Mutating a nanobody against a Roizmanbacteria glyoxalase

The target was a glyoxalase from Candidatus Roizmanbacteria: MNLNAVGIASGNITKTLEFYKLLGFEFGKPMGDHYESSVTSSFAKLMIDSKDVVKEIIGEDPKPGNHSSFAIQYDSPKEVNDIALKIQQAGFTIFKEPWDAFLGTTLRRCSRPRDGYKVDLYADLEKTP

The starting binder was a nanobody, numbered sequentially along its chain: QVQLVESGGGLVQAGGSLRLSCAASGSISSFNSMGWYRQAPGKERELVAAISSNGSTYYADSVKGRFTISRDNAKNTVYLQMNSLKPEDTAVYYCNFATDSYGGEGYTAEQYWGKGTPVTVSS

Predicted complex (target, then binder):
Amino acid sequence: MNLNAVGIASGNITKTLEFYKLLGFEFGKPMGDHYESSVTSSFAKLMIDSKDVVKEIIGEDPKPGNHSSFAIQYDSPKEVNDIALKIQQAGFTIFKEPWDAFLGTTLRRCSRPRDGYKVDLYADLEKTP
Amino acid sequence: QVQLVESGGGLVQAGGSLRLSCAASGSISSFNSMGWYRQAPGKERELVAAISSNGSTYYADSVKGRFTISRDNAKNTVYLQMNSLKPEDTAVYYCNFATDSYGGEGYTAEQYWGKGTPVTVSS
């Protein structure tokens, strides 16, 4: 059994794509208002759909949740911090409660709030050779 | 009302140096992060370098080791020292300042953009 996809309802496709591209996702050719991340180093893909597409599927206007999250592992603490700065520079949300070095990891939490997911960016602490 | 003014662009030969400056004016007294973007004709705007309020920096791979970003918080000014310039660095350079906007469990930055300063690197 494999987790195959995470679905995101977007009220602004351009901004949602910008956010996830900054996190390292690449997107293939769209099918109307449906976007899927390309195969990369991730086992699961992102599916980004317009609110109209999602409304047809679930029968009501989608609303962002307040607790849904997933995590992305990166190769180094520097990469995590670089991405967090890019996210902040682009005007997306960075949460001010990082738990750096807790359990030996670097952690930053970010979101595009209207999409309804919080995303944890993490990496193990660098080891001195 | 915040206005950003870039300066220091121009024409320079390959291998040369330029120093860009961007100063904010208006009622906002502090910014969380400052950055430089560039856009060459027919290409998308790209982030070149950014600096946080505590001095943490980011550089695009294409400029790492050649460009240095710095900021003067008292003057709300960001600088980009560009050394060993290449023709590929030819672009309009834009500064971007972001403020904190507190809300809920996190913060969202408001962005302010300069009008751009052209840089041309001749071979």
């Amino acid at each position: 059994m494999n987790l195959n996809a995470v679905g995101i309802a977007s009220g602004n496709i351009t901004k949602t794509l910008e956010f996830y591209k900054l996190l390292g996702f690449e997107f293939g050719k769209p099918m109307g208002d449906h976007y899927e991340s390309s195969v990369t180093s991730s086992f699961a893909k992102l599916m980004i759909d317009s609110k109209d597409v999602v409304k047809e599927i679930i029968g009501e206007d989608p609303k962002p949740g307040n607790h849904s999250s997933f995590a992305i592992q990166y190769d180094s603490p520097k990469e995590v911090n670089d991405i967090a700065l890019k996210i902040q520079q682009a005007g997306f949300t960075i949460f001010k409660e990082p738990w750096d070095a807790f359990l030996g990891t670097t952690l930053r939490r970010c979101s595009r709030p209207r999409d309804g997911y919080k995303v944890d960016l993490y990496a193990d602490l660098e080891k001195t050779p | 009302q915040v206005q950003l003014v870039e300066s220091g662009g121009g024409l320079v030969q390959a291998g040369g140096s330029l120093r860009l400056s961007c100063a904010a004016s208006g009622s906002i007294s502090s910014f969380n992060s400052m950055g430089w973007y560039r856009q060459a004709p027919g290409k998308e705007r790209e982030l070149v370098a950014a600096i946080s309020s505590n001095g943490s920096t980011y550089y695009a791979d294409s400029v790492k080791g050649r460009f240095t970003i710095s900021r003067d918080n008292a003057k709300n000014t960001v600088y980009l020292q560009m050394n060993s310039l290449k023709p590929e660095d030819t672009a309009v350079y834009y500064c971007n300042f972001a403020t904190d906007s507190y809300g809920g469990e996190g913060y969202t930055a408001e962005q302010y953009w300069g009008k751009g300063t052209p840089v041309t690197v001749s071979s």

All structures and binding effects here were predicted by evaluating modelled interfaces, and none was measured.

The first step was Y58F in CDR2, and with it in place the binder appeared in the model to match its parent, the starting design. Y58 had rested against the target's D82 and K86 and hydrogen-bonded to K86. Phenylalanine lost that bond but kept the packing, suggesting that the hydroxyl added little. The parent was retained.

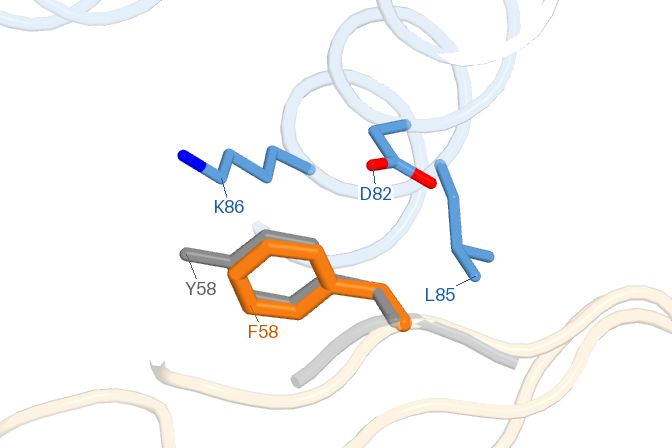
Y58F beside target D82, L85 and K86, with old side chains gray, new ones orange and target residues blue. Throughout, dashed lines are the polar contacts of just the one model drawn; some don't hold up in repeat predictions, and the text doesn't count them.

The binder with S52D and Y58H, both in CDR2, was expected to bind far less avidly than the parent. S52 had only grazed target L85, while Y58 lay against D82 and K86. The variant could not be placed reliably on the target. A charge beside leucine or a smaller, more polar ring could have been responsible.

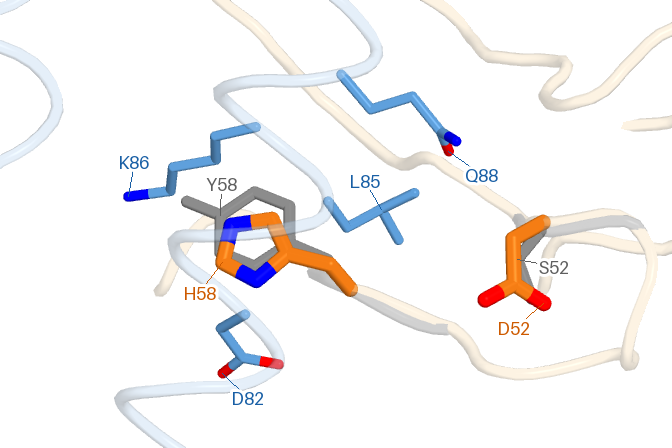
S52D and Y58H overlaid on the parent's pose, near target D82, L85, K86 and Q88.

The variant combining S52I in CDR2 with D100Y in CDR3 greatly underperformed the parent in predicted binding. S52 had scarcely reached target L85, and D100 had no consistent partner. Both replacements added hydrophobic bulk, but no dependable binding geometry emerged to show whether either was crowded.

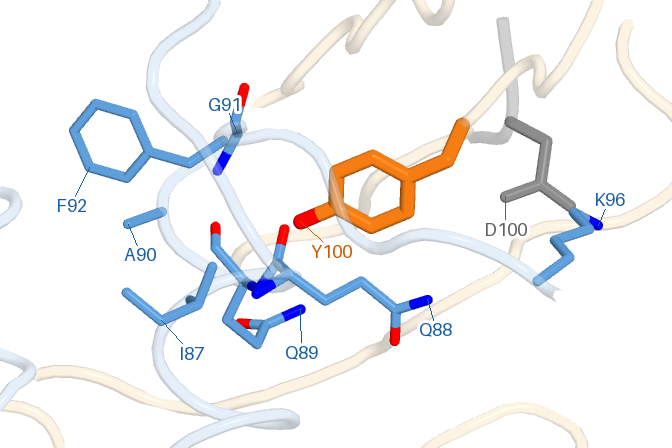
D100Y overlaid on the parent's pose, near target Q88, G91, F92 and K96.

Carrying N96D in CDR3, the binder was predicted to attach much less firmly. Its N96 had lightly touched target Q89, and the variant's position was left uncertain. Aspartate has nearly the shape of asparagine, but it is charged and cannot donate a side-chain hydrogen bond. The result suggested that negative charge was poorly accommodated here.

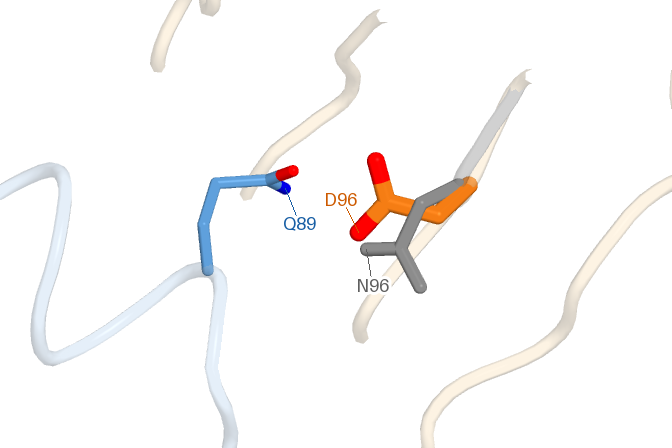
N96D overlaid on the parent's pose, beside target Q89.

With G35R in place at the end of CDR1, the binder appeared to fall far short of the parent in modelled binding. G35 had just brushed target Q89, and the variant found no convincing placement. Glycine has no side chain, so a long, charged arginine may simply have lacked room.

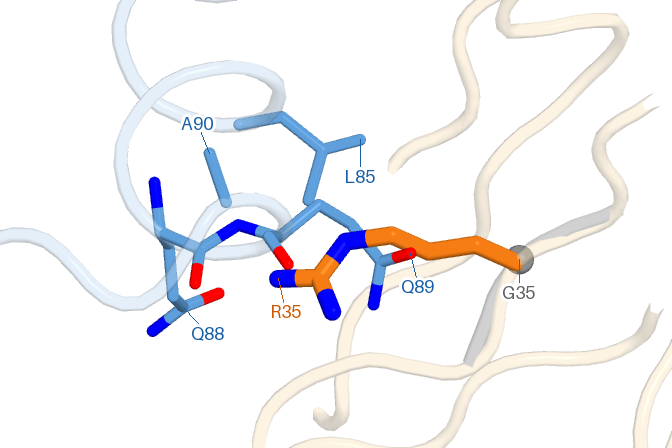
G35R overlaid on the parent's pose, near target L85, Q88, Q89 and A90.

The binder with G35P and the CDR3 mutation G106S was expected to bind far less avidly. G35 had bordered target Q89, whereas G106 had no regular contact, and the variant could not be positioned with confidence. Proline restricts the backbone and removes its amide hydrogen. A need for glycine at 35 would fit both substitutions tried there, although G106S could also have contributed.

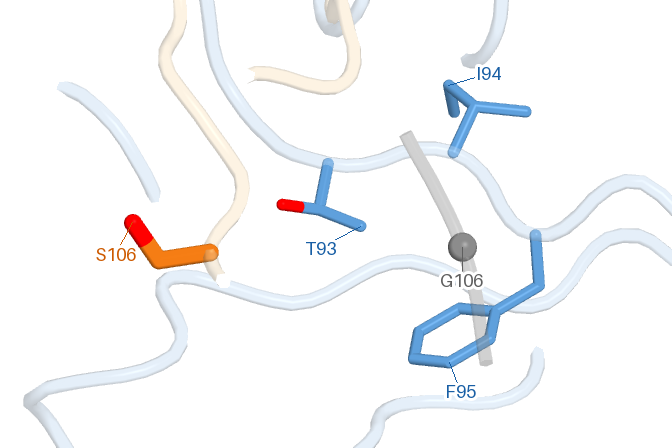
G106S overlaid on the parent's pose, near target T93, I94 and F95.

Predicted binding of the variant with N32R and S33D, both in CDR1, was far below the parent's. N32 had hydrogen-bonded to target Q88, while S33 lay against Q88 and Q89 and bonded to Q89 through side chain and backbone. No trustworthy complex emerged. Larger, charged residues plausibly disrupted this close polar fit, but their effects could not be separated.

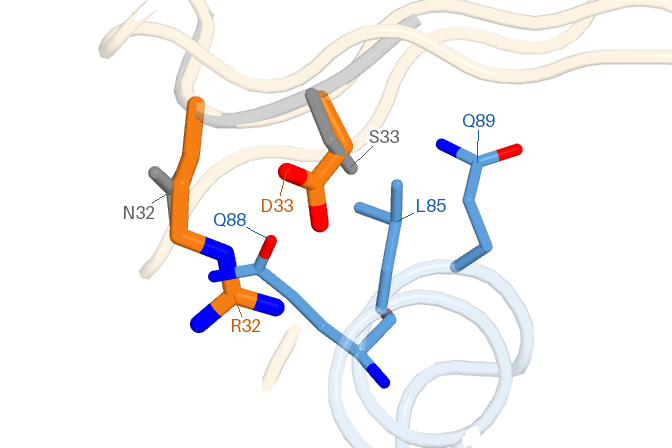
N32R and S33D overlaid on the parent's pose, near target L85, Q88 and Q89.

Carrying A50P in CDR2, the binder was predicted to hold the target much less firmly. The alanine had nestled against L85 and Q89 on the target helix, and the variant had no well-defined placement. Proline is also nonpolar, but its ring may have distorted the binder's strand or overfilled a space suited to a methyl group.

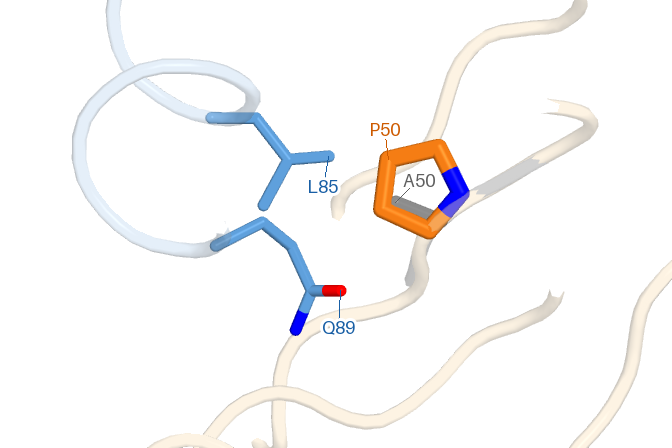
A50P overlaid on the parent's pose, beside target L85 and Q89.

With N96H and A109H in CDR3, the binder appeared to underperform the parent by a wide margin in the predictions. Its N96 had skimmed target Q89, and A109 had leaned on G91. The variant's contacts could not be established. Either histidine ring might have been too bulky, and the starting design remained the parent.

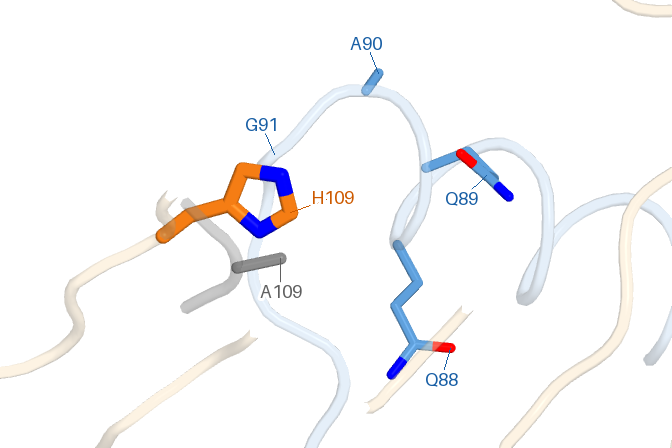
A109H near target Q88, Q89, A90 and G91.

The binder with F31N in CDR1 was expected to bind more avidly than the parent. Phenylalanine had made no lasting contact. Asparagine hydrogen-bonded to target Q88 through both backbone and side chain, and also to the backbone of I94. Nearby, the binder's S33 gained bonds to Q88 and A98 settled against it, while S33 lost its packing with Q89 and Q111 its packing with A90.

An amide can both donate and accept hydrogen bonds, which probably suited this polar patch better than a phenyl ring. F31N was carried forward in the new parent.

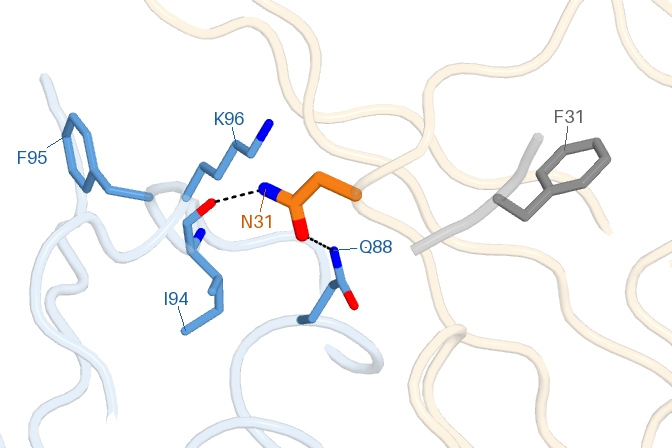
F31N near target Q88, I94, F95 and K96, with the F31 binder overlaid on the N31 pose.

The variant with N32T in CDR1 and T99H in CDR3 paralleled the parent in predicted binding. N32 by now only grazed target Q88, and threonine made no steady contact, while position 99 touched Q88 lightly with either residue. The binder's G35 gained a backbone bond to Q89, but N31 lost its side-chain bonds to Q88 and I94, and S33 its backbone bond to Q88. The contacts did not explain why these losses cost so little. Neither mutation was kept.

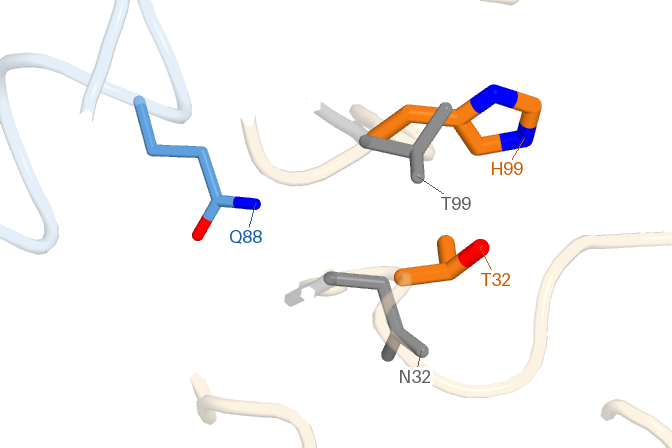
N32T and T99H beside target Q88.

Carrying D100L in CDR3, the binder was predicted to attach less firmly. In this parent, D100 had become part of the interface, hydrogen-bonding to target Q88 and the I94 backbone while lying against T93 and I94. Leucine, whose side chain cannot form such bonds, only brushed T93 and I94.

The binder's N31 and S33 also lost backbone bonds to Q88, and Y107 left T93, although S30 gained a backbone bond to target K96. The carboxylate therefore seemed to support a wider network, and D100 stayed.

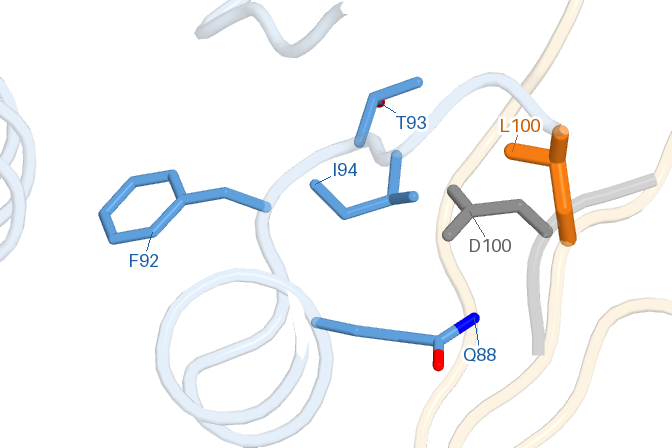
D100L near target Q88, F92, T93 and I94.

With N96S and T99A in CDR3, the binder appeared to outbind the parent in the model. Its N96 was by then hydrogen-bonded to target Q89, and serine preserved that bond. Alanine at 99 grazed Q88 as threonine had. In the framework, L47 came to rest against target K86 and Q89, while Y37 lost a bond to Q89.

The smaller side chains may have let the helix sit closer to the framework. A preference for a small, neutral residue at 96 would also fit the aspartate and histidine results, but neither N96S nor T99A was tested alone. Both joined F31N in the new parent.

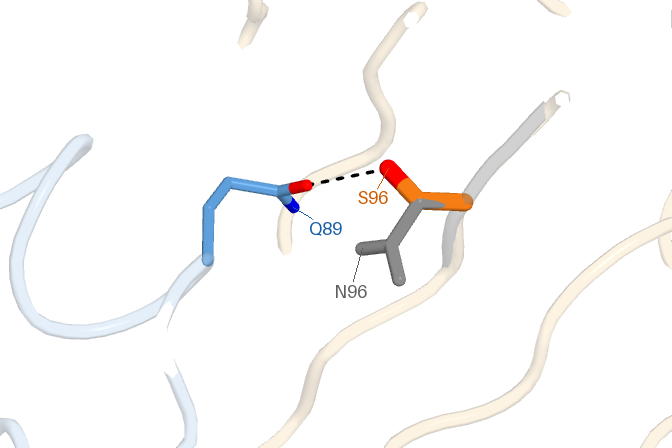
N96S beside target Q89.

The binder with N32S in CDR1 and Q111M in CDR3 was expected to bind far less avidly than this parent. Position 32 remained in slight contact with target Q88. Methionine lay against Q89 and G91 but lacked the glutamine's hydrogen bond to the Q89 backbone. The binder's A109 gained contact with G91, while S33 lost its backbone bond to Q88, A98 left Q89 and D100 left T93. Losing the amide at 111 was a plausible cause, though N32S could not be excluded.

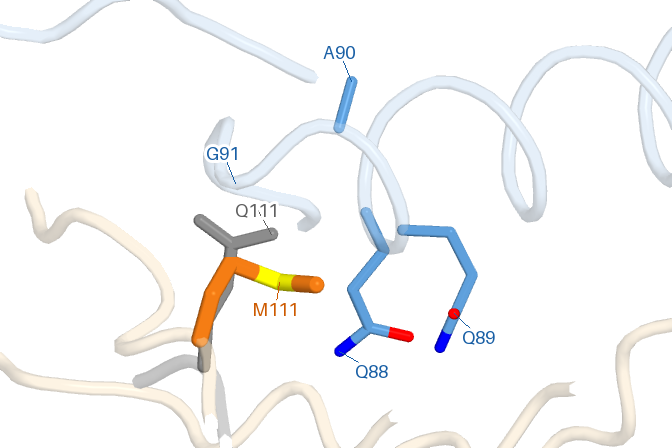
Q111M near target Q88, Q89, A90 and G91.

The A50D variant's predicted binding fell far below the parent's. In place of the methyl group that met target L85 and Q89, it offered a larger, charged side chain, and the complex could not be modelled with confidence. Burying a carboxylate against leucine is usually costly. Together with A50P, this suggested a tight site suited to alanine.

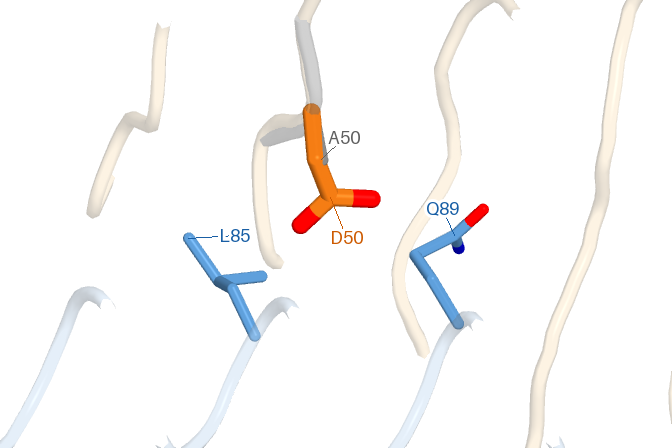
A50D overlaid on the parent's pose, beside target L85 and Q89.

Carrying Y58F and the CDR3 mutation Y107R, the binder was predicted to attach much less firmly. F58 kept the tyrosine's contacts with target D82, L85 and K86. Y107 had lain against T93 and F95 in the target's loop, whereas arginine only skimmed T93 and P113. The binder's A109 gained contact with G91, and S33 lost its backbone bond to Q88. Since Y58F alone had been neutral, albeit in an earlier parent, the loss of aromatic packing at 107 was the likelier cause.

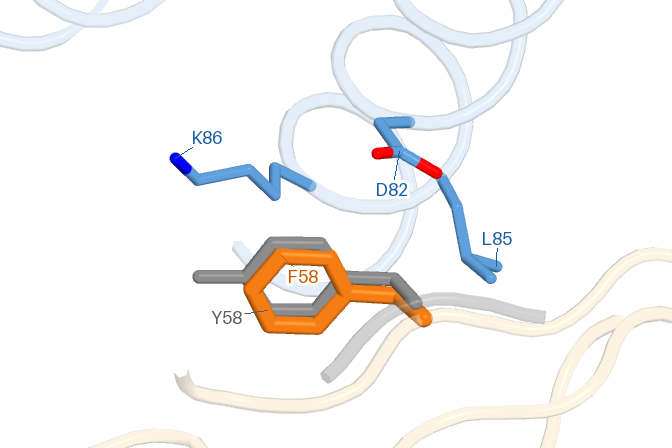
Y58F beside target D82, L85 and K86.

With N31Y in CDR1 and A99L in CDR3, the binder appeared in the model to bind far more weakly than the parent. N31 had bonded to target Q88 and the I94 backbone and rested against K96, while A99 just reached Q88. The variant had no reliable placement. Returning a ring to position 31 may have undone the benefit of F31N, though the larger leucine could also have interfered.

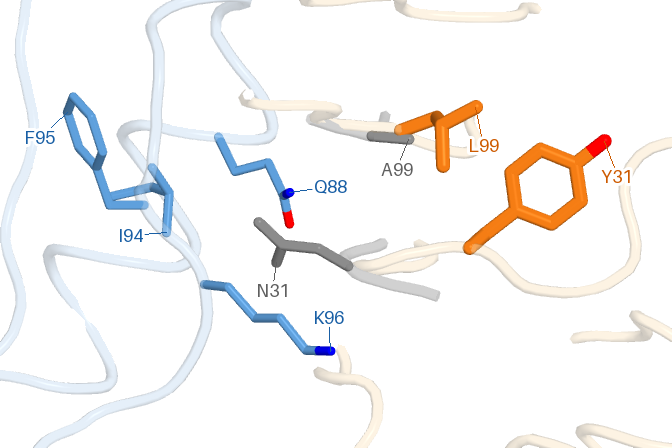
N31Y and A99L overlaid on the parent's pose, near target Q88, I94, F95 and K96.

The binder with S33K in CDR1 and D100L in CDR3 was expected to bind far less avidly. S33 had bonded to target Q88 and Q89 through both hydroxyl and backbone, and D100 had linked Q88 with the loop at I94. No credible arrangement was found for the variant. D100L alone had brought a smaller predicted loss in an earlier parent, so the long lysine probably added to the damage. The parent was retained.

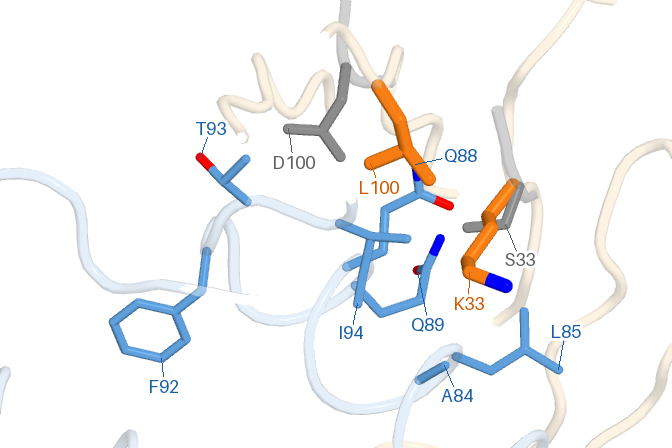
S33K and D100L overlaid on the parent's pose, near target L85, Q88, Q89, T93 and I94.

The best design overall carried F31N, N96S and T99A. It was predicted to bind far better than the starting nanobody, with moderate confidence in its modelled interface. Its sequence was: QVQLVESGGGLVQAGGSLRLSCAASGSISSNNSMGWYRQAPGKERELVAAISSNGSTYYADSVKGRFTISRDNAKNTVYLQMNSLKPEDTAVYYCSFAADSYGGEGYTAEQYWGKGTPVTVSS

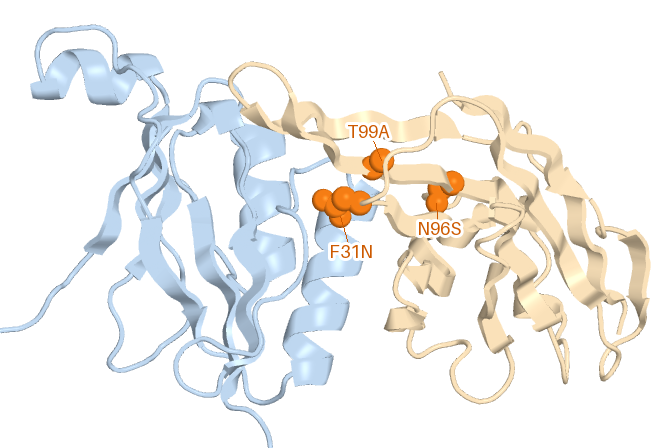
The final complex, with the target pale blue, the binder pale orange and side chains that differ from the start as orange spheres.

The predictions favored a binder that surrounded Q88 and Q89 of the target helix with neutral polar groups and one well-placed carboxylate. Asparagine at binder position 31 and aspartate at 100 tied Q88 to the I94 backbone, and serine at 33 engaged both glutamines. Serine at 96 bonded to Q89, while Y37 and Q111 reached its backbone.

Around these bonds, the favored design used small residues where space seemed tight, namely G35, A50 and A98, with L47 against target K86 and Q89. It placed one aromatic ring at 58 against target D82, L85 and K86, where the hydroxyl seemed dispensable, and another at 107 against T93 and F95.

Single mutations argued against phenylalanine at binder position 31, arginine at 35, proline or aspartate at 50, aspartate at 96 and leucine at 100. Paired mutations argued, less certainly, against charge at 33 and against giving up the ring at 107 or the amide at 111.